Editing a nanobody against a Chloroflexota beta flower protein

The surface this nanobody covers is a patch of short strands and connecting loops, where aromatic and aliphatic side chains mix with acidic ones. It belongs to a 4-fold beta flower domain-containing protein from Chloroflexota.

Target sequence: MNTRGIYDRDGEVFGYVAGNQVFTLEGVLTGVIRDRVIYDLENERRWQIDGDALVNIRGEVEGYLGAPVSRDEW

Starting nanobody: QVQLVESGGGLVQPGGSLRLSCAASGFTSSSYSMGWYRQAPGKQRELVARFFAGGFTYYADSVKGRFTISGDNAKNTVYLQMNSLKPEDTAVYYCNARRTLDIFSRETYDYWGQGTQVTVSS

The predicted pose of the binder on its target:
């Protein structure tokens, strides 16, 4: 599975993407990706993916997609 | 009411190891993301490691390869194994539990422990 963290400008992770779905860190589905646009669950456009940047509807960068992450196993 | 209790801090020589524990109570287990932060005197608190749902983890570059975060659902506890400790790791370590209210506006509730001191010196 391609899972990518969502990071703020300070490098702090605050969500993740798995497949075409966006999740909170606690694993709650909160958005869907279609054609490089992230919609919330009410189907409203929230962010556009521009390279690794996540850009809101006002043109401001809200965060960045990181490299795919691996699971840590015990 | 969410409560977080850290333990496992102490004084250790460079190259040594410590294992921090954070026991959480007062919440449903799947409702929060858990992580470790640290704050050295005169510095801002920084994220050290955070546990994602699904078993994924994040580590700050300064601790990658030396620190490991893990969890035990049966004990409602998260751990930080700290190996190859350096004087730069000296700080108060805080456990954090975060509930995301809105990812798009970055609205969250955060709960913090009281902190446990880690001191690395000769």
């Amino acid at each position: 599975m391609n899972t990518r963290g969502i990071y703020d400008r300070d490098g702090e992770v605050f969500g993740y993407v798995a497949g075409n779905q966006v999740f909170t860190l606690e694993g709650v589905l909160t958005g869907v990706i279609r054609d490089r646009v992230i919609y919330d669950l009410e189907n409203e456009r929230r962010w556009q993916i521009d390279g690794d940047a996540l850009v809101n509807i006002r043109g401001e960068v809200e965060g960045y997609l990181g490299a795919p992450v691996s699971r840590d196993e015990w | 009411q969410v409560q977080l209790v850290e333990s496992g801090g102490g004084l250790v020589q460079p190259g040594g190891s410590l294992r921090l524990s954070c026991a959480a109570s007062g919440f449903t287990s799947s409702s929060y993301s858990m992580g470790w932060y640290r704050q050295a005197p005169g510095k801002q608190r920084e994220l050290v490691a955070r546990f994602f749902a699904g078993g994924f983890t994040y580590y700050a570059d300064s601790v990658k390869g030396r620190f490991t975060i893990s969890g035990d659902n049966a004990k409602n506890t998260v751990y930080l194994q700290m190996n190859s400790l350096k004087p730069e790791d000296t700080a108060v370590y805080y456990c954090n539990a975060r509930r995301t209210l809105d990812i798009f506006s970055r609205e969250t509730y955060d709960y913090w422990g009281q902190g446990t001191q880690v001191t690395v010196s000769s």

All structures and binding outcomes here come from prediction, and none is measured. Residues are numbered sequentially along each chain, not by an antibody scheme. Each mutant edits the nanobody and is compared with the reference, the best design so far. Contact partners are target residues unless marked as the binder's.

Problem: The binder's Ile103, in CDR3, lies against the target's Phe14 and Thr30. What does Ile103Leu do?

Solution: The mutant is expected to be a stronger binder and becomes the reference. Leucine keeps those partners and adds Thr24 and Trp47, while the binder's Thr68 meets Trp74. Branching farther from the backbone probably suits this hydrophobic patch.

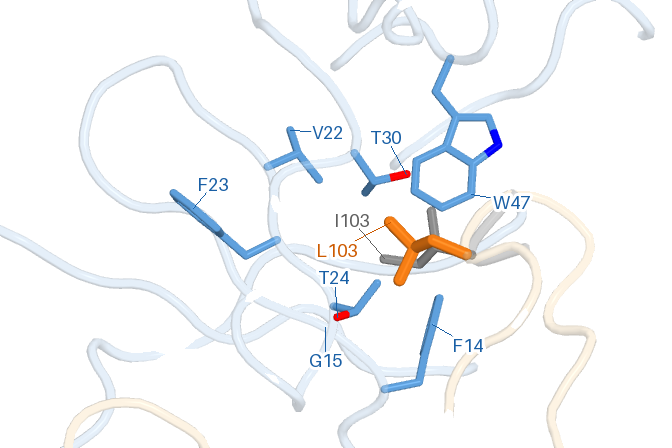
Ile103Leu near Phe14, Thr24, Thr30 and Trp47, with the old side chain gray, the new one orange and target residues blue. Here and below, any dashes link polar atoms that lie close in one sampled model; the text follows the consensus of the predictions, so the two can differ.

Problem: Thr100, in CDR3, rests on Thr24 and hydrogen-bonds to Glu26 through both backbone and side chain. How does Thr100Ile fare?

Solution: It is predicted to impair binding severely. The complex cannot be modelled reliably, so the new contacts are unknown. Isoleucine lacks threonine's hydroxyl, but that alone need not explain so large a drop.

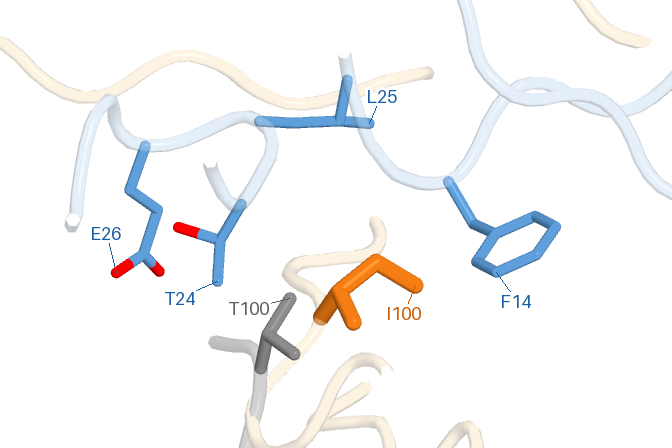
Thr100Ile beside the target's Thr24, Leu25 and Glu26.

Problem: Phe104, in CDR3, sits against Ile38, Asp40, Arg46 and Trp47. What follows from Phe104Ile?

Solution: A much weaker binder is expected. Isoleucine retains only Arg46 and Trp47, the binder's Leu103 loses Trp47, and its Thr68 and Ser70 lose Trp74. The broad ring probably spans a surface that a compact side chain cannot.

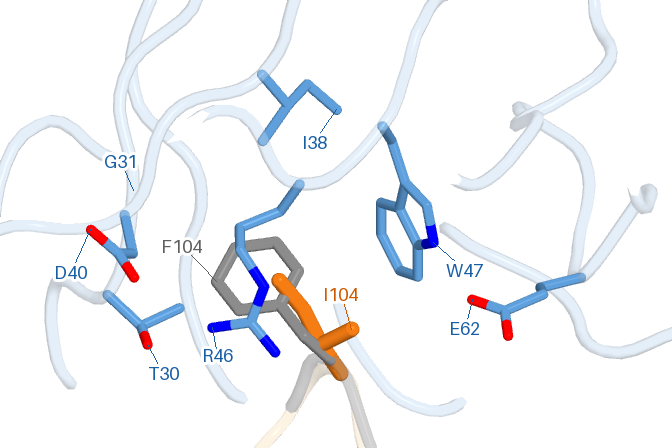
Phe104Ile among the target's Ile38, Asp40, Arg46 and Trp47.

Problem: Arg99, in CDR3, only grazes Glu26. Does Arg99Lys matter?

Solution: The edit is predicted to be neutral, so the reference stands. Lysine grazes Glu26 too, although the binder's Thr68 and Ser70 lose Trp74. Another long, positive side chain seems an adequate substitute.

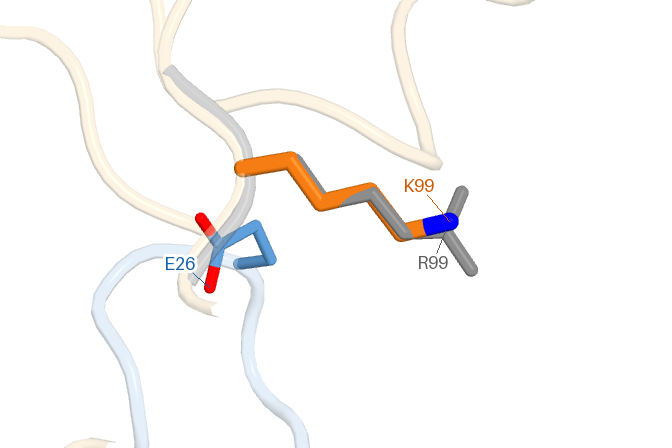
Arg99Lys near the target's Glu26.

Problem: What if Arg99Phe places a ring at that same marginal contact with Glu26?

Solution: This is predicted to be deleterious. Phenylalanine also just brushes Glu26, and the binder's Ser70 loses Trp74. The contacts explain little, though losing positive charge near an acid may contribute.

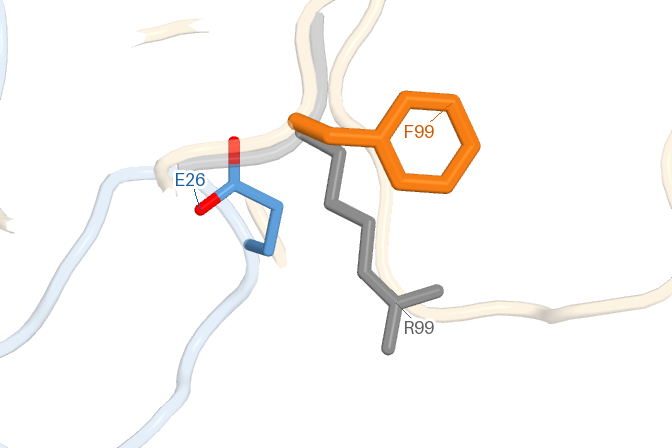
Arg99Phe near the target's Glu26.

Problem: Phe51, in CDR2, leans on Trp74, the target's last residue. What is the effect of Phe51Tyr?

Solution: Predicted binding is essentially unchanged, and the edit is not kept. Tyrosine has no lasting target contact, the binder's Thr68 and Ser70 lose Trp74, and its Gly55 loses a backbone hydrogen bond to Asp72. The target's tail appears to contribute little here.

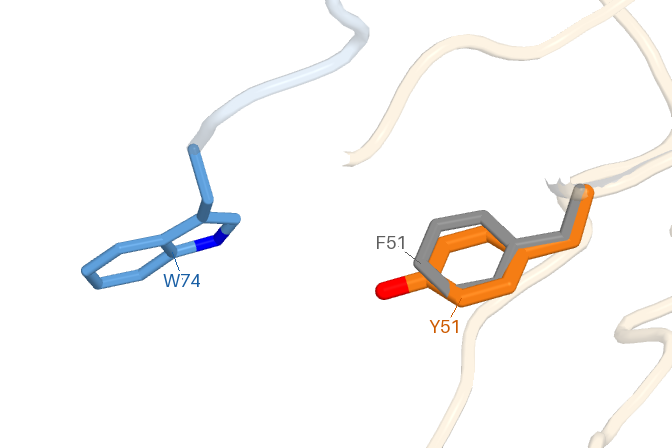
Phe51Tyr near the target's Trp74.

Problem: Arg106, in CDR3, touches Phe14 and holds Glu62 by a salt bridge and a hydrogen bond to its backbone. How does Arg106Asn compare?

Solution: It is predicted to be neutral and is set aside. Asparagine keeps only Phe14, while the binder's Thr57 and Tyr59 gain hydrogen bonds to Asp72. Either the salt bridge is worth little or these gains offset it.

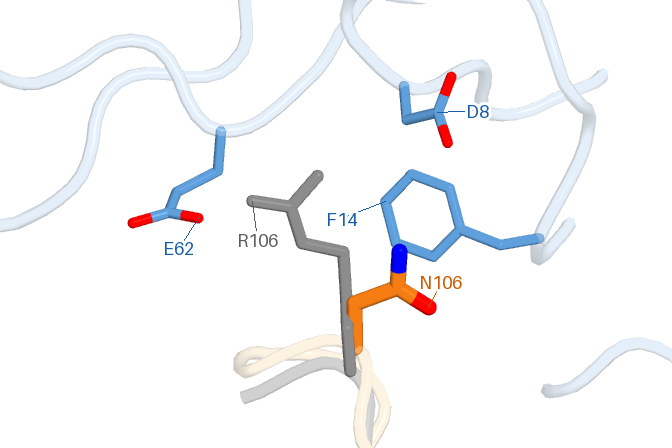
Arg106Asn with the target's Asp8, Phe14 and Glu62.

Problem: Phe52, in CDR2, contacts Tyr16, Leu25 and Val69. What happens with Phe52Met?

Solution: The edit is predicted to improve binding, and this mutant becomes the reference. Methionine gives up Tyr16 but keeps Leu25 and Val69. A flexible hydrophobic chain may settle against them more easily than a rigid ring.

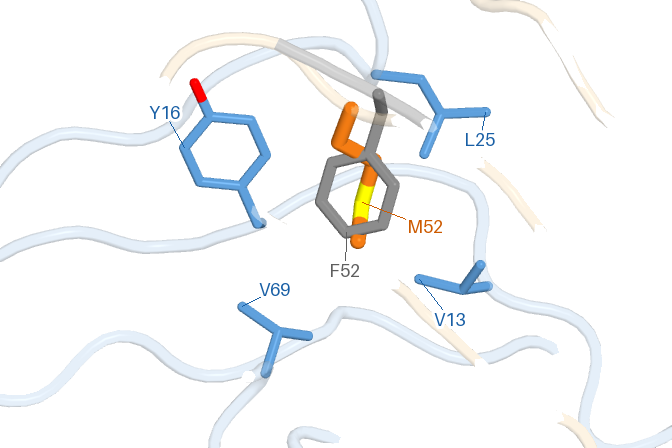
Phe52Met with the target's Tyr16, Leu25 and Val69.

Problem: Arg99 still lies at the fringe of Glu26. What does Arg99Trp bring?

Solution: The mutant is expected to be a weaker binder. Tryptophan hardly reaches Glu26, and backbone hydrogen bonds from the binder's Gly55 to Asp72 and Thr57 to Ser70 disappear. As with phenylalanine, lost charge or an awkward ring may be responsible.

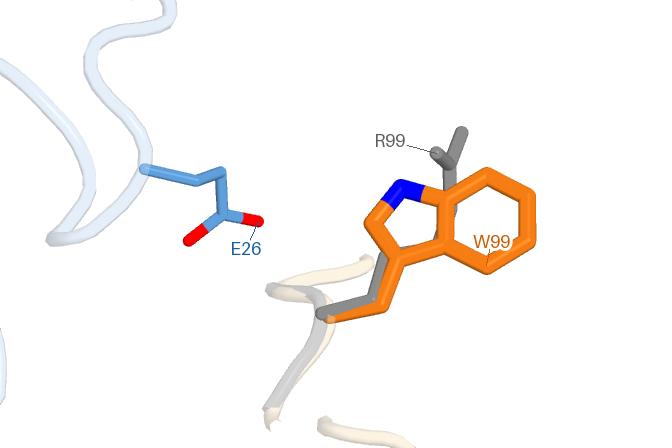
Arg99Trp near the target's Glu26.

Problem: The binder's Leu103 now nestles against Phe14, Thr30 and Trp47. How does Leu103Asn fare?

Solution: It is predicted to be strongly deleterious. Asparagine keeps Phe14 and Thr30, adds Thr24 and hydrogen-bonds to the Phe23 backbone, but loses Trp47; the binder's Arg98 gains Leu25. The new bond probably cannot repay the cost of taking an amide out of water.

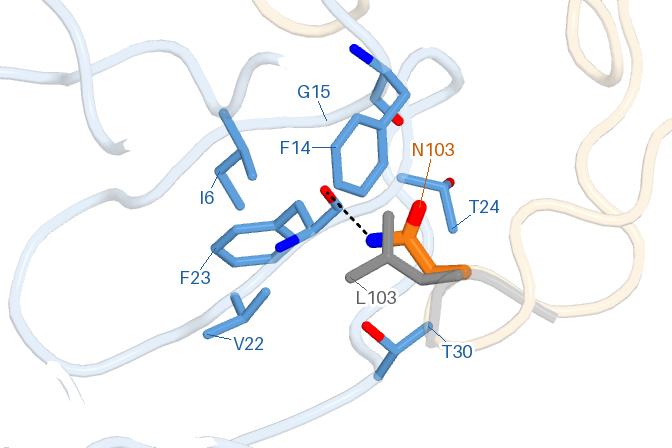
Leu103Asn with the target's Phe14, Phe23, Thr24 and Thr30.

Problem: Phe104 continues to cover Ile38, Asp40, Arg46 and Trp47. What does Phe104Val do?

Solution: It is predicted to impair binding. Valine reaches only Arg46 and Trp47, the binder's Leu103 loses Trp47, and its Arg106 trades the Glu62 salt bridge for contact with Asp8. Incomplete coverage is again the likely cause.

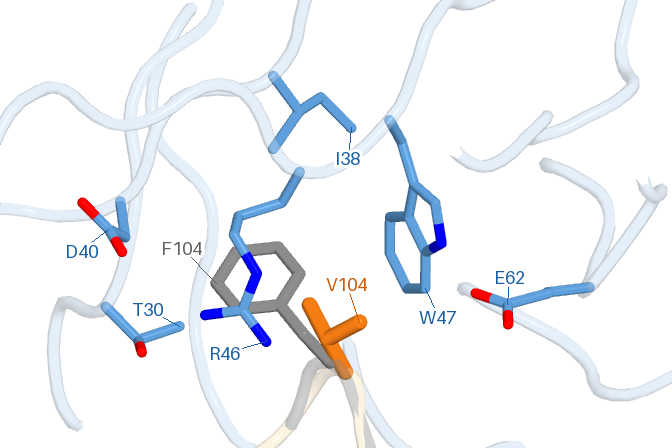
Phe104Val among the target's Ile38, Asp40, Arg46 and Trp47.

Problem: With Met52 in the binder and Phe104 on those same partners, what is the result of Phe104Ile?

Solution: Once more, a much weaker binder is expected. Ile38 and Asp40 are lost, and the binder's Arg106 moves its salt bridge from Glu62 to Asp8. The site seems to need the ring, although the contacts do not explain why isoleucine fares worse than valine.

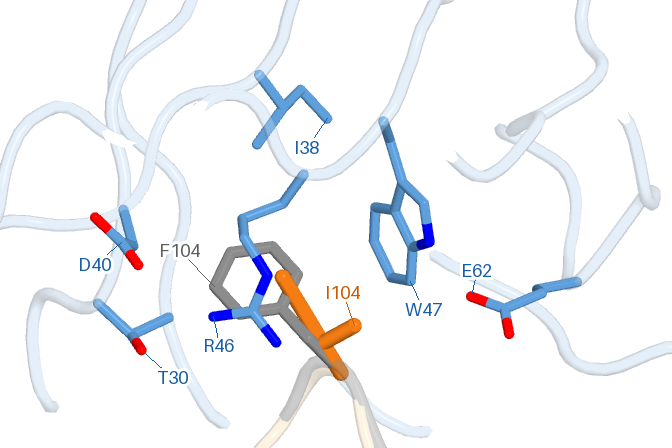
Phe104Ile with the target's Ile38, Asp40, Arg46 and Trp47.

Problem: Phe56, in CDR2, touches Thr3, Tyr16, Val69 and Arg71. What comes of Phe56Leu?

Solution: The edit is predicted to be beneficial and joins the reference. Leucine keeps only Tyr16 and Val69, and the salt bridge of the binder's Arg106 shifts from Glu62 to Asp8. A close hydrophobic fit may matter more here than reaching polar neighbours.

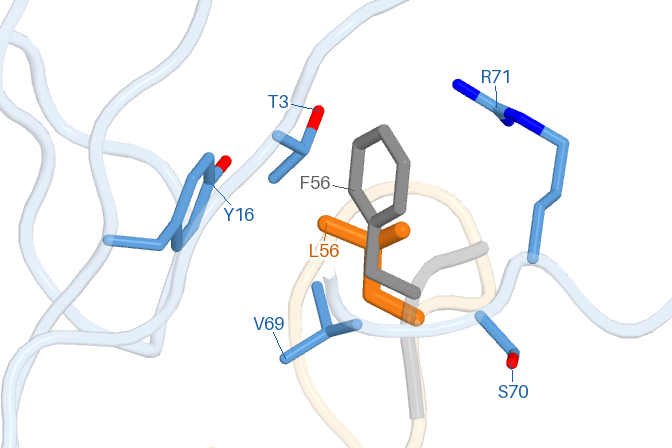
Phe56Leu with the target's Thr3, Tyr16, Val69 and Arg71.

Problem: Thr100 still touches Thr24 and hydrogen-bonds to Glu26. How does Thr100Ile fare in a binder carrying Met52 and Leu56?

Solution: This time it is predicted to be neutral, and threonine stays. Isoleucine keeps Thr24 and its backbone bond to Glu26 and adds Leu25; the binder's Arg98 gains Leu25, while its Arg106 loses the Asp8 salt bridge. The hydroxyl seems dispensable here, so the earlier drop may reflect that reference or an uncertain model.

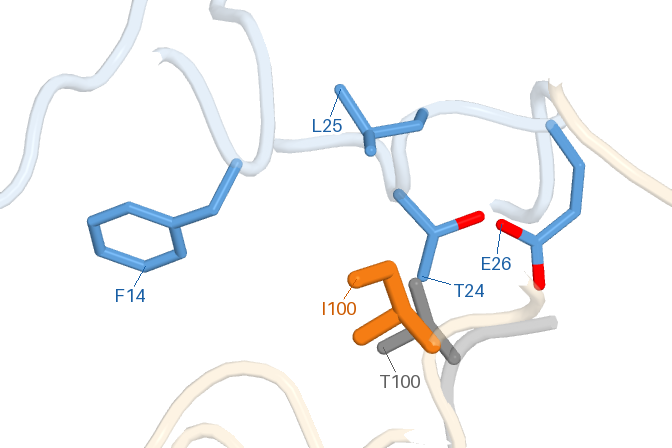
Thr100Ile with the target's Thr24, Leu25 and Glu26.

Problem: Arg98, in CDR3, forms a salt bridge with Glu12. What does Arg98Asp do?

Solution: It is predicted to impair binding greatly, and no trustworthy arrangement of the complex emerges. Aspartate would put a negative charge near Glu12, making repulsion a plausible cause.

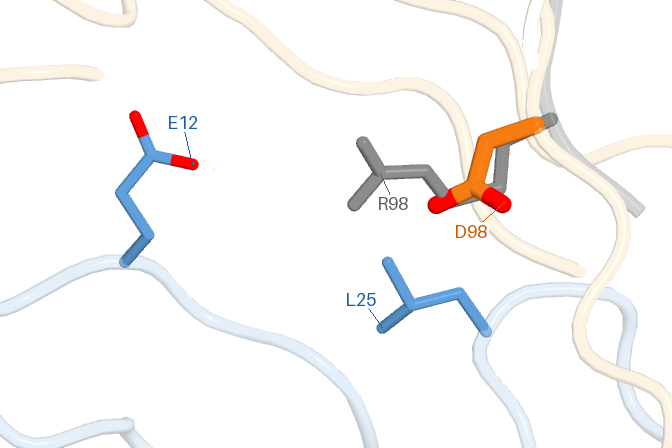
Arg98Asp near the target's Glu12 and Leu25.

Problem: Arg50, in CDR2, lies against Leu25. What is the effect of Arg50Leu?

Solution: The mutant is expected to be a weaker binder. Leucine only skims Val13 and Leu25, and the binder's framework residue Leu47 loses Glu12. Arginine probably offers both reach and a charge suited to this acidic target.

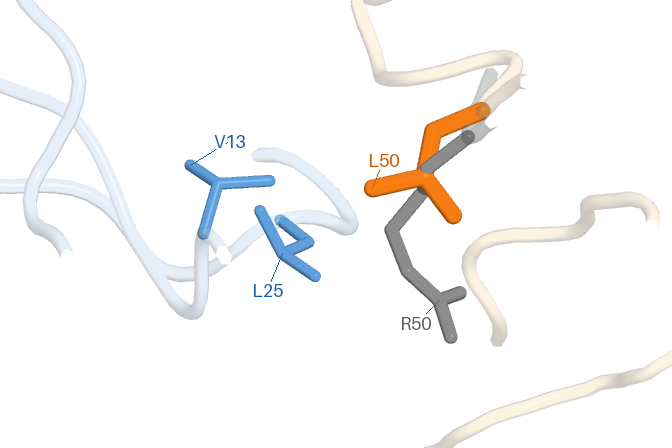
Arg50Leu near the target's Val13 and Leu25.

Problem: Returning to the salt bridge between the binder's Arg98 and Glu12, how does Arg98Lys compare?

Solution: The predicted effect is neutral, leaving the reference in place. Lysine rests on Leu25 without forming the bridge. Together with the aspartate result, this suggests that charge matters more than the particular pairing.

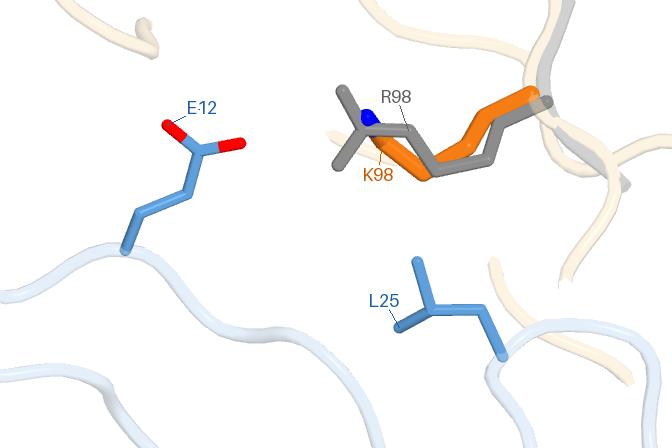
Arg98Lys near the target's Glu12 and Leu25.

Problem: What happens to the binder when Arg50Glu replaces the side chain resting on Leu25?

Solution: The edit is predicted to be highly deleterious. Glutamate still touches Leu25 and the binder's Phe104 gains Thr30, but its framework residue Tyr37 no longer lies against Glu12. Since reversing the charge costs more than removing it, repulsion is the likely explanation.

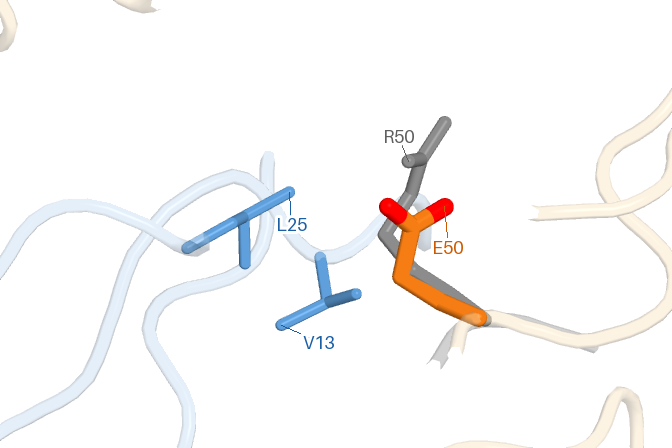
Arg50Glu near the target's Val13 and Leu25.

The best design overall carries Phe52Met + Phe56Leu + Ile103Leu. It is expected to be a much stronger binder than the starting nanobody, and its interface is modelled with confidence.

Final sequence: QVQLVESGGGLVQPGGSLRLSCAASGFTSSSYSMGWYRQAPGKQRELVARFMAGGLTYYADSVKGRFTISGDNAKNTVYLQMNSLKPEDTAVYYCNARRTLDLFSRETYDYWGQGTQVTVSS

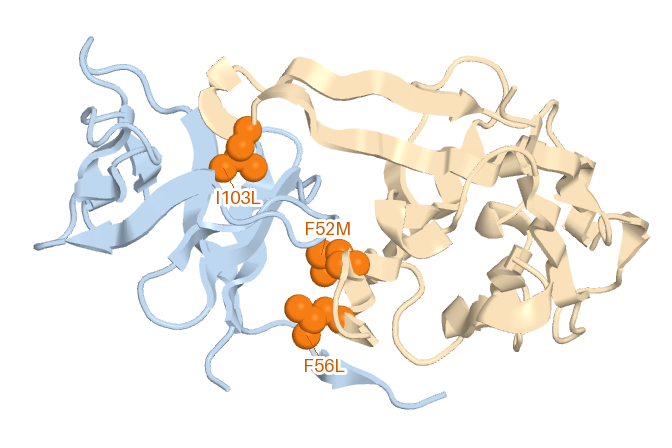
The final complex, with the target pale blue, the binder pale orange and side chains that differ from the start as orange spheres.

For this target, the predictions favor hydrophobic side chains of the right shape. In CDR3, that means leucine at 103 against Phe14, Thr30 and Trp47, and phenylalanine at 104 across Ile38, Asp40, Arg46 and Trp47. In CDR2, methionine at 52 and leucine at 56 are preferred to phenylalanine around Leu25, Val69 and Tyr16.

They also favor positive charge: arginine at binder position 50, and arginine or lysine at 98 and 99. Positions 51 and 106 tolerate the substitutions tried, while threonine is the safer choice at 100. The modelled results argue against acids at 50 or 98, leucine at 50, aromatic rings at 99, a polar amide at 103 and small branched side chains at 104.